Nanobody Designs Against a Biotin Carboxyl Carrier Protein

The surface this nanobody covers combines short strands with proline-rich loops. It belongs to the biotin carboxyl carrier protein of acetyl-CoA carboxylase from Prauserella. All structures and outcomes here are computed, and none has been confirmed by experiment.

Target: MATIKATMPGVFYRCPSPGAEPYVAEGSDVSEGQTIALIEVMKTFNEVKAEVSGTVTKFLIADGDEVSMGQDIMEVDGA

Starting nanobody: QVQLVESGGGLVQAGDSLRLSCAASGRTGNIHEMGWFRQAPGKERERVASIILLIDDTDYADSVKGRFTISRDNAKRTLYLQMNTLKPEDTAVYYCAAETIGREEYWGQGTQVTVSS

Predicted starting complex, target first:
Amino acid sequence: MATIKATMPGVFYRCPSPGAEPYVAEGSDVSEGQTIALIEVMKTFNEVKAEVSGTVTKFLIADGDEVSMGQDIMEVDGA
Amino acid sequence: QVQLVESGGGLVQAGDSLRLSCAASGRTGNIHEMGWFRQAPGKERERVASIILLIDDTDYADSVKGRFTISRDNAKRTLYLQMNTLKPEDTAVYYCAAETIGREEYWGQGTQVTVSS
């Protein structure tokens, strides 16, 4: 089991737009390089990419919450 | 794809109000920012108002501040422009536009607003 970490500080979002489905759901598969979330810094929205492939088991941060660089944001279980 | 359809334009007198609507349909889930633009004959298209959807951050051209209000209804996937205290210089074709995180742009066909003196 691995975690995906925030690559910059900012405000965390799972969805690309209000009311939209999140980029990935708990229980679904992710591939390395896949966009999984956004981090907003001063109105600039930065894509967060999965560093590993596997199954998303848990999101660790809620939408609209601040994250620090290196903070765990998602747990991924390997294949 | 995303389709945008404007409505609510028309002919009004100076000082009147109009409310424009923009219905969004199709694959709207990646839309990050929406806005209203206008183009008068012989002039370049200009931004009137915009909103960043995730943070409700609005911005307005100086010429419309205090008179126009952008808003939206996410459940209806509809963007609005409330235009109060209309002036002849507001006469233009008004366009709804949307942009995705991936910077794809979508535009409506436009709705004519004519303000007589």

Numbering runs sequentially along each chain, without an antibody scheme. At the start, the binder's CDR2 loop lies across target Tyr13, Pro16, Ser17, Pro18, Lys43 and Phe45, CDR1 meets Ser17 and Phe45, and CDR3 reaches Leu38 and Glu47. Every swap is made in the binder, on the best design so far, called the parent sequence.

Design 1. Problem: True or false: relative to the starting sequence, Gly29Arg/Ile55Leu is predicted to favor binding. Solution: True. In CDR1, Gly29 only grazes the target, whereas Arg29 rests on target Pro16 and hydrogen bonds with Ser17 and the backbone of Glu21 and Pro22. In CDR2, Leu55 keeps target Phe45 and adds Glu40 and Lys43. Either swap may contribute, and both enter the parent sequence.

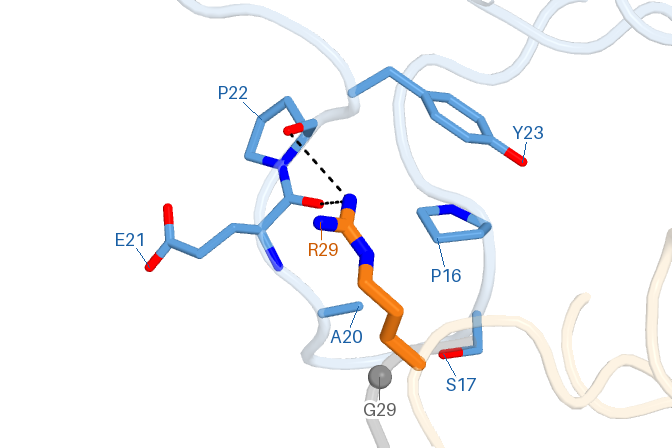
Gly29Arg beside target Pro16, Ser17, Glu21 and Pro22, with the old side chain gray, the new one orange and target residues blue. Only one of the repeated predictions is pictured each time, with dashes for its possible hydrogen bonds; some don't hold up in repeat predictions, and the text doesn't count them.

Design 2. Problem: Is Leu53Phe/Asp57Ser predicted to bind better than, worse than or the same as the parent sequence? Solution: Worse. Phe53 meets target Pro18 as leucine does, but neutral Ser57 gives up the salt bridge to target Lys43. That lost charge pair is a plausible cause, though these CDR2 swaps are not separated.

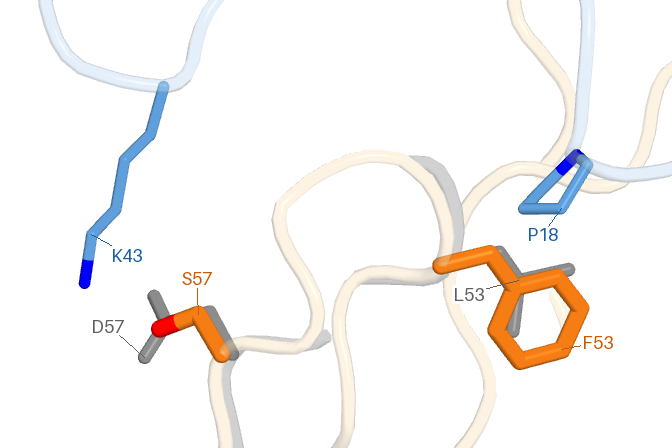
Leu53Phe/Asp57Ser with target Pro18 and Lys43.

Design 3. Problem: If the parent sequence acquires Arg29Gly/Leu54Ile, which way does predicted binding move? Solution: Sharply downward. Gly29 retains the backbone hydrogen bond to target Ser17 but loses Pro16, Glu21 and Pro22. Ile54 keeps all of leucine's partners. The missing arginine is the visible loss, although isoleucine's branching near the backbone may also fit poorly.

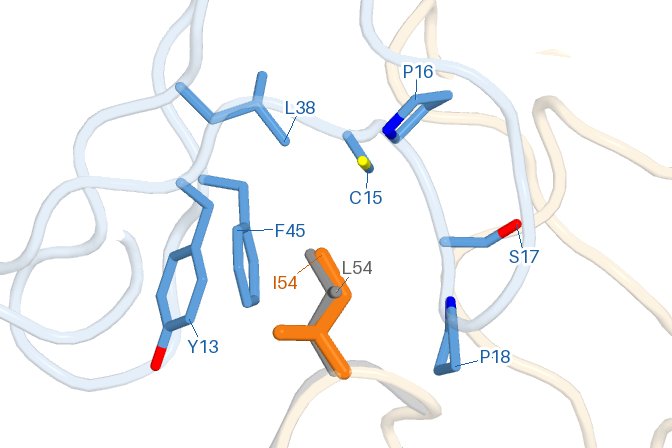
Leu54Ile among target Tyr13, Pro16, Ser17, Pro18 and Phe45.

Design 4. Problem: Is Thr28Leu/Leu53Ile expected to keep, gain or lose binding? Solution: It is expected to lose a great deal. Position 28 in CDR1 gives up only a faint touch on target Ser17, and Ile53 still meets target Pro18. The contacts do not explain so large a drop.

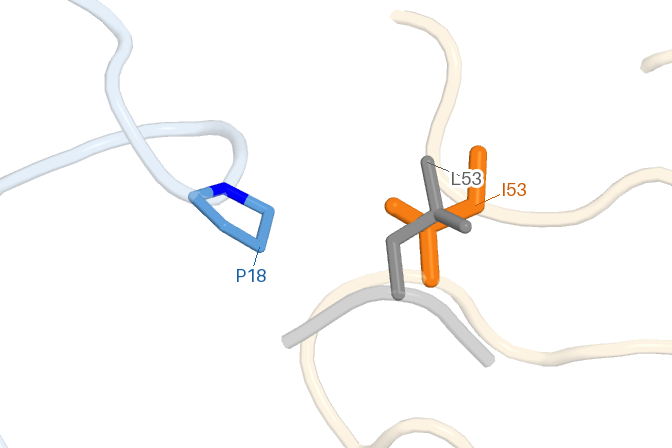
Leu53Ile beside target Pro18.

Design 5. Problem: True or false: Ile101Trp is predicted to favor binding. Solution: False; it strongly disfavors predicted binding. In the parent sequence, CDR3's Ile101 sits against target Leu38, Phe45 and Glu47. With tryptophan, the binder cannot be placed reliably, suggesting that the double ring is too bulky here.

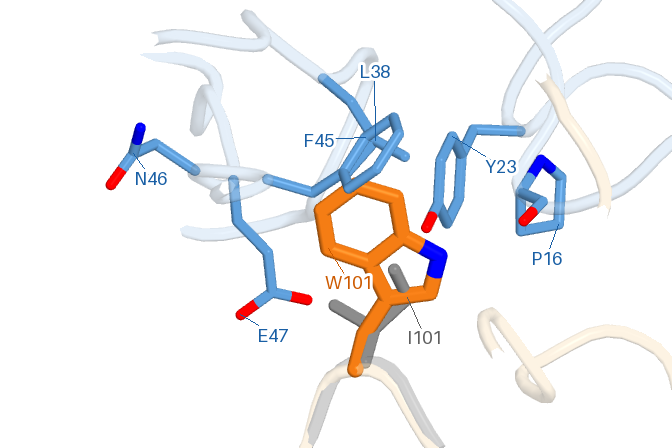
Ile101Trp laid onto the earlier pose, near target Leu38, Phe45 and Glu47.

Design 6. Problem: Does Ile52Val/Leu53Ile come out better, worse or the same in predicted binding? Solution: Far worse. CDR2's Ile52 lies against target Lys43 and Phe45, and Leu53 against Pro18, but the variant's position is uncertain. Shorter valine may underfill its site, although Leu53Ile also features in the large drop of design 4.

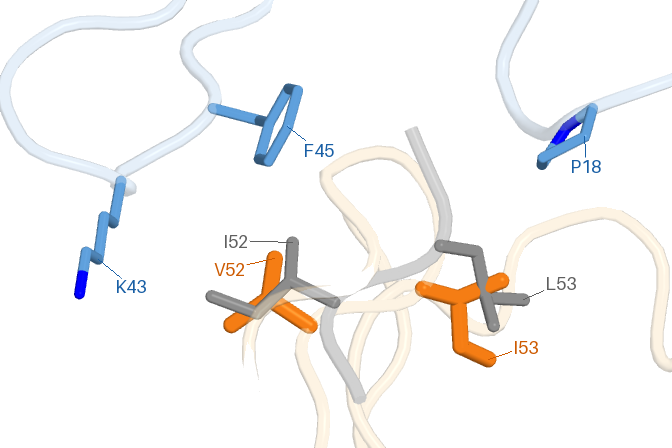
Ile52Val/Leu53Ile with target Pro18, Lys43 and Phe45.

Design 7. Problem: Suppose the parent sequence takes on Leu54Phe/Leu55Tyr; where does modelled binding go? Solution: Steeply down. Leu54 nestles among target Tyr13, Pro16, Ser17, Pro18 and Phe45, with Leu55 alongside. No dependable complex emerges with the aromatic pair, perhaps because one or both rings crowd this well-filled spot.

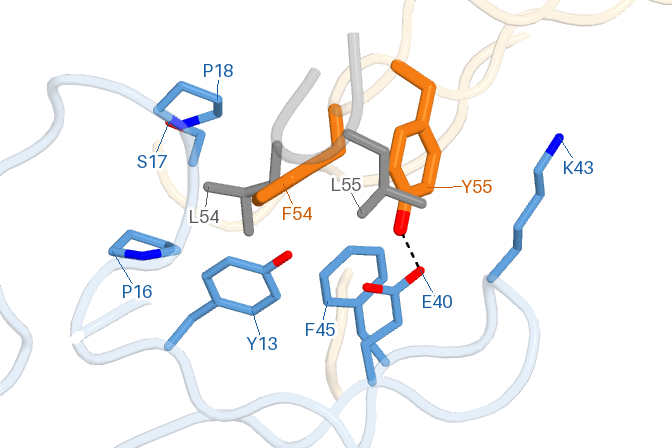
Leu54Phe/Leu55Tyr with target Tyr13, Pro16, Pro18, Glu40, Lys43 and Phe45.

Design 8. Problem: Should we expect Ile52Glu to keep, gain or lose binding? Solution: Expect a large loss. Glutamate could in principle pair with target Lys43, yet the model finds no convincing arrangement. Isoleucine probably suits the nonpolar stem of that lysine and the ring of target Phe45, where burying a charge would be costly.

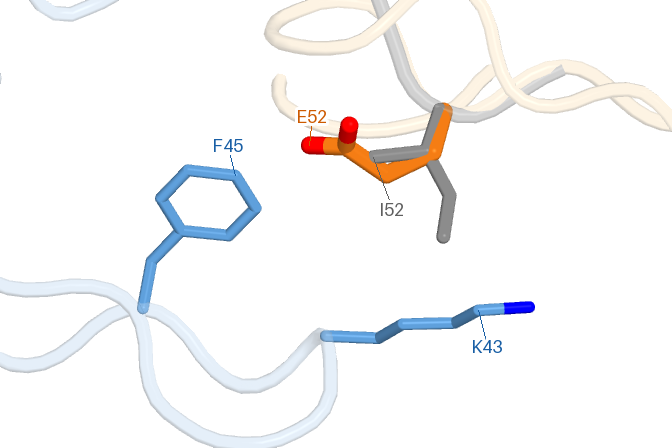
Ile52Glu laid onto the earlier pose, near target Lys43 and Phe45.

Design 9. Problem: True or false: Leu53Ser would favor binding in the model. Solution: False; predicted binding falls greatly. Leu53's only partner is target Pro18, yet this swap alone leaves the binder's placement unresolved. Small, polar serine presumably cannot cover the proline ring or support the loop as leucine does.

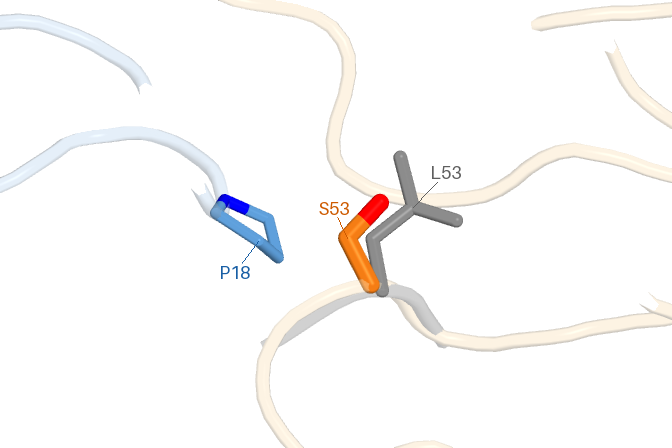
Leu53Ser laid onto the earlier pose, beside target Pro18.

Design 10. Problem: Is predicted binding better, worse or the same with Ile31Met/Leu55Ile? Solution: Worse. Met31 in CDR1 skims target Pro16 and Ser17 just as isoleucine does. Ile55 keeps target Phe45 but loses Glu40 and Lys43, while binder Ile101 loses Phe45 and binder His32 gains it. The reduced reach at 55 is the likelier cause.

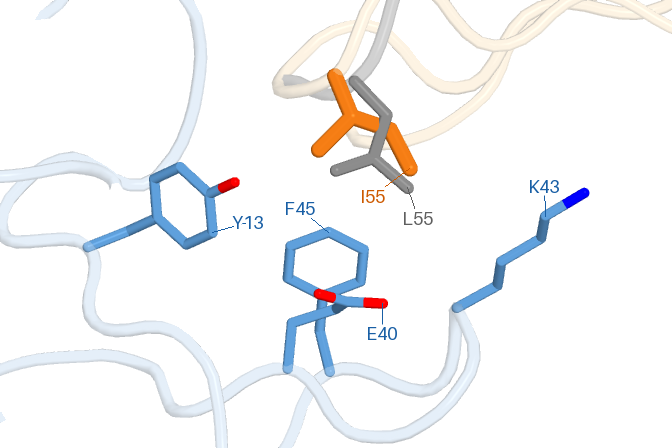
Leu55Ile with target Tyr13, Glu40, Lys43 and Phe45.

Design 11. Problem: Were the parent sequence to acquire Arg29Lys/Leu53Trp, which way would predicted binding shift? Solution: Far downward, with no trustworthy placement. Lysine keeps the charge but lacks arginine's forked group for hydrogen bonding to the target backbone at Glu21 and Pro22. Tryptophan may be too large beside target Pro18. Either could be responsible.

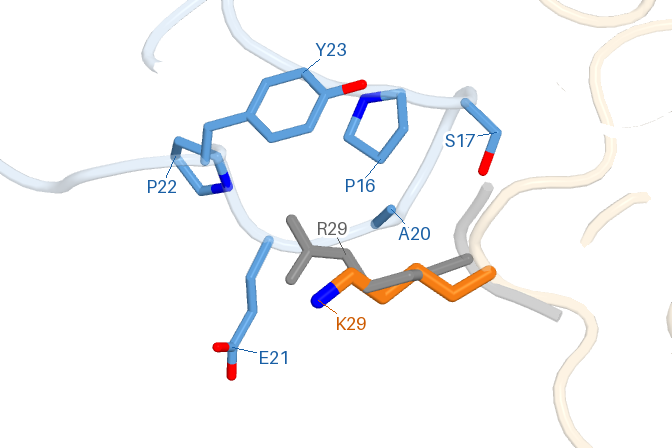
Arg29Lys near target Pro16, Ser17, Glu21 and Pro22.

Design 12. Problem: Is Asn30Tyr/Ile52Tyr likely to keep, gain or lose binding? Solution: It is predicted to lose heavily. CDR1's Asn30 only brushes target Pro16 and Tyr23, whereas Ile52 fits against target Lys43 and Phe45. The variant yields no reliable complex. Crowding at 52 is plausible, but neither tyrosine is tested alone.

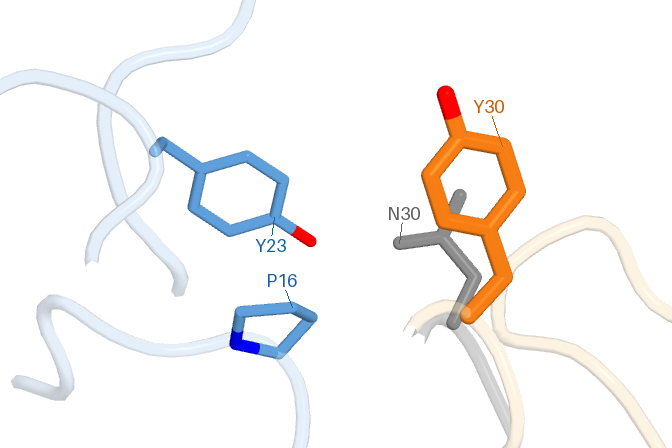
Asn30Tyr laid onto the earlier pose, near target Pro16 and Tyr23.

Design 13. Problem: True or false: Asn30Phe/His32Lys is predicted to favor binding. Solution: True. Phe30 turns a glancing contact into packing against target Pro16 and Tyr23, both natural partners for an aromatic ring. Lys32, also in CDR1, settles against target Phe45, probably through its hydrocarbon stem. Binder Leu55 gains target Tyr13, while Ile101 loses target Glu47. The credit belongs to the pair, and both join the parent sequence.

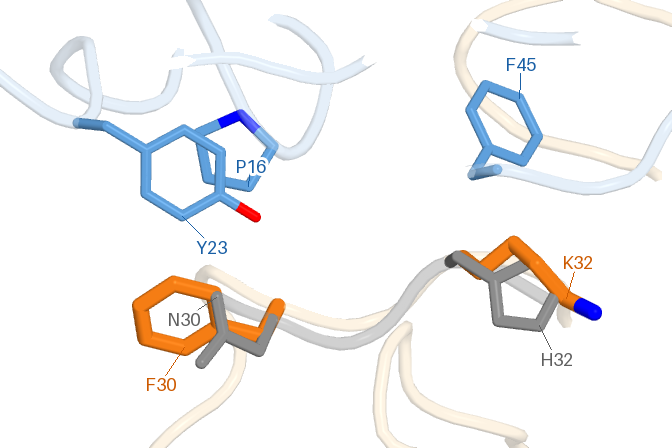
Asn30Phe/His32Lys with target Pro16, Tyr23 and Phe45.

Design 14. Problem: Is Phe30Val/Leu53Val modelled to bind better, worse or the same? Solution: Much worse, and its position on the target is uncertain. Both swaps shrink a nonpolar side chain, so valine may fall short of target Pro16 and Tyr23 at 30, of Pro18 at 53, or both.

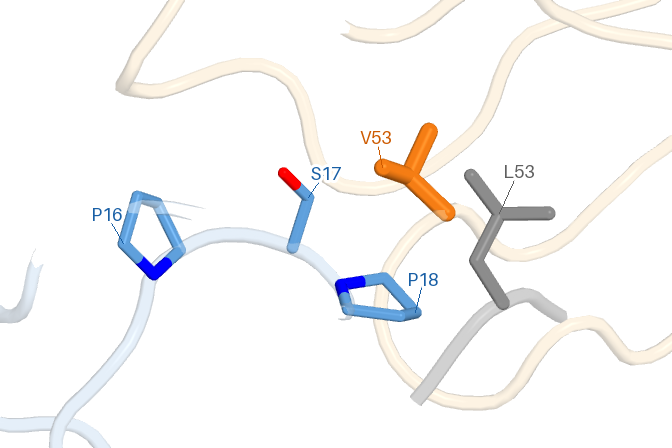
Leu53Val near target Pro16, Ser17 and Pro18.

Design 15. Problem: If Ile52Tyr/Ile101Phe enters the parent sequence, which direction does predicted binding take? Solution: Strongly downward. Both isoleucines touch target Phe45, and with rings in their place no credible complex is found. Crowding would agree with designs 5 and 12, though the swaps cannot be judged separately.

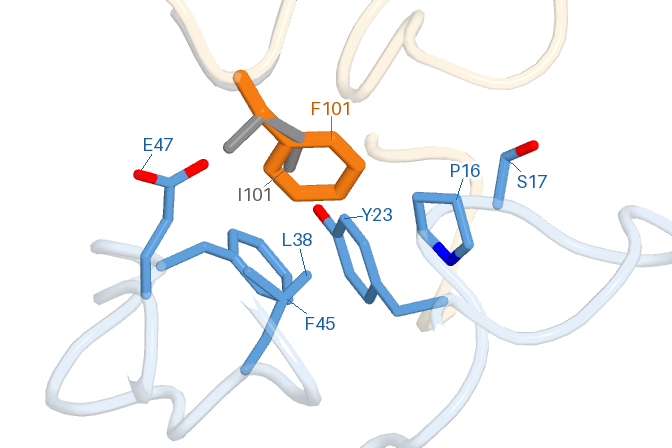
Ile101Phe laid onto the earlier pose, near target Pro16, Leu38 and Phe45.

Design 16. Problem: Would Leu54Trp/Leu55Lys be expected to keep, gain or lose binding? Solution: A large loss is expected. Both leucines meet target Tyr13 and Phe45, and the variant has no dependable placement. Tryptophan may overfill the site, while Lys55 would bring positive charge near target Lys43 as well as Glu40.

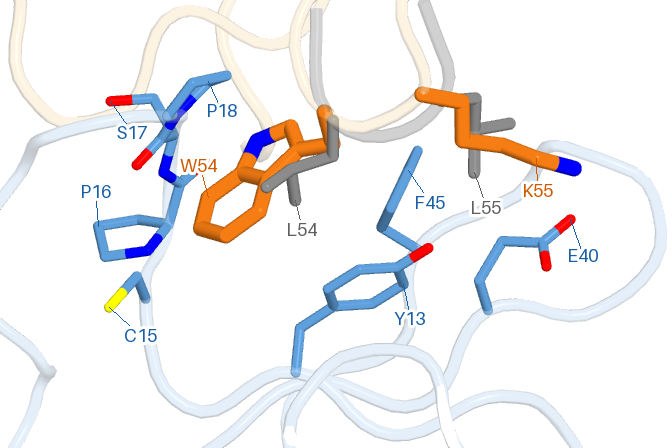
Leu54Trp/Leu55Lys laid onto the earlier pose, near target Tyr13, Pro16, Pro18, Glu40 and Phe45.

Design 17. Problem: True or false: Ile31Thr favors predicted binding. Solution: False; predicted binding is about unchanged. Both side chains make only marginal contact with target Pro16 and Ser17, so polarity here seems to matter little. The parent sequence keeps Ile31.

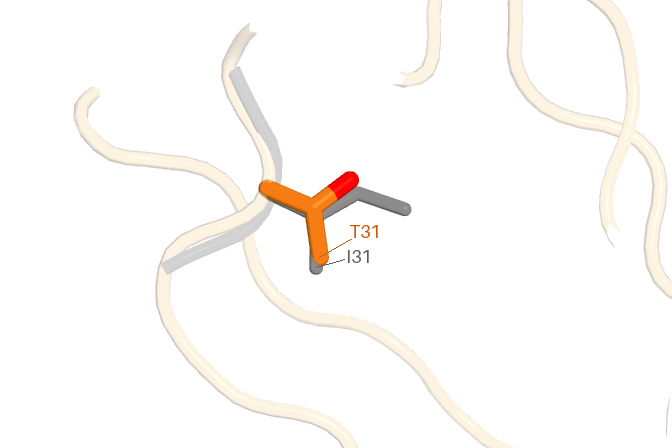
Ile31Thr, with no target residue close enough to be drawn.

Design 18. Problem: Is Arg29Ile better, worse or the same for predicted binding? Solution: Worse. Ile29 keeps target Pro16 and the backbone bond to Ser17, and adds Ala20, but cannot hydrogen bond to Glu21 and Pro22. Binder Ile101 also loses target Phe45. This lone swap suggests that extra nonpolar contact does not replace arginine's polar reach.

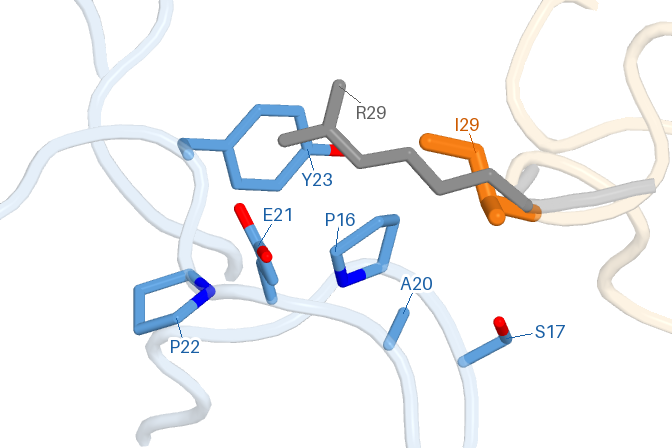
Arg29Ile near target Pro16, Ser17, Ala20, Glu21 and Pro22.

Design 19. Problem: If the parent sequence acquires Ile101Leu, which way does predicted binding move? Solution: Upward. Leu101 keeps target Leu38 and Phe45 and also reaches Pro16. Moving the branch outward apparently improves the fit without adding bulk, and the swap is kept.

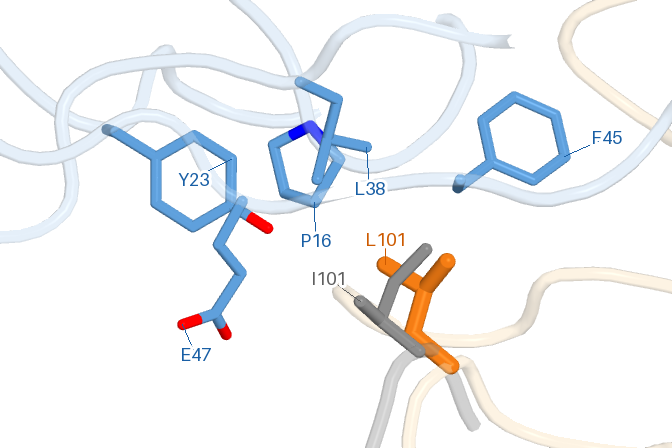
Ile101Leu with target Pro16, Leu38 and Phe45.

Design 19 is the best overall, carrying Gly29Arg/Asn30Phe/His32Lys/Ile55Leu/Ile101Leu. It is predicted to bind far better than the starting nanobody, with a confidently modelled interface.

Final sequence: QVQLVESGGGLVQAGDSLRLSCAASGRTRFIKEMGWFRQAPGKERERVASIILLLDDTDYADSVKGRFTISRDNAKRTLYLQMNTLKPEDTAVYYCAAETLGREEYWGQGTQVTVSS

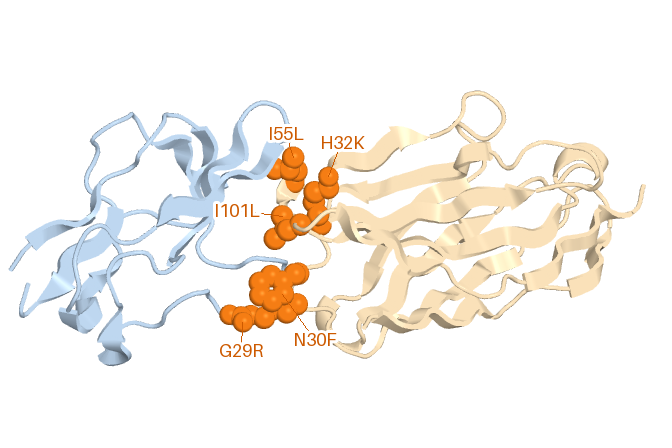
The whole final complex, with the target pale blue, the binder pale orange and side chains that differ from the start as orange spheres.

For this target, the predictions favor medium-sized nonpolar side chains around its Pro16, Pro18 and Phase-on aromatic residues Tyr13 and Phe45. Binder Ile52 covers target Lys43 and Phe45, Leu53 covers Pro18, Leu54 and Leu55 span Tyr13 and Phe45, and Leu101 joins Pro16, Leu38 and Phe45. Around that core, they favor arginine at binder position 29 for the target backbone at Glu21 and Pro22. With support only from paired swaps, they also favor phenylalanine at 30 for target Pro16 and Tyr23, lysine at 32 for Phe45, and aspartate at 57 for Lys43. Position 31 tolerates threonine.

The clearest things to avoid are glutamate at 52, serine at 53, isoleucine at 29 and tryptophan at 101. Designs with aromatic rings at 52 through 55, or with valine or isoleucine replacing the CDR2 leucines, also have weaker predicted binding, though each carries a second swap.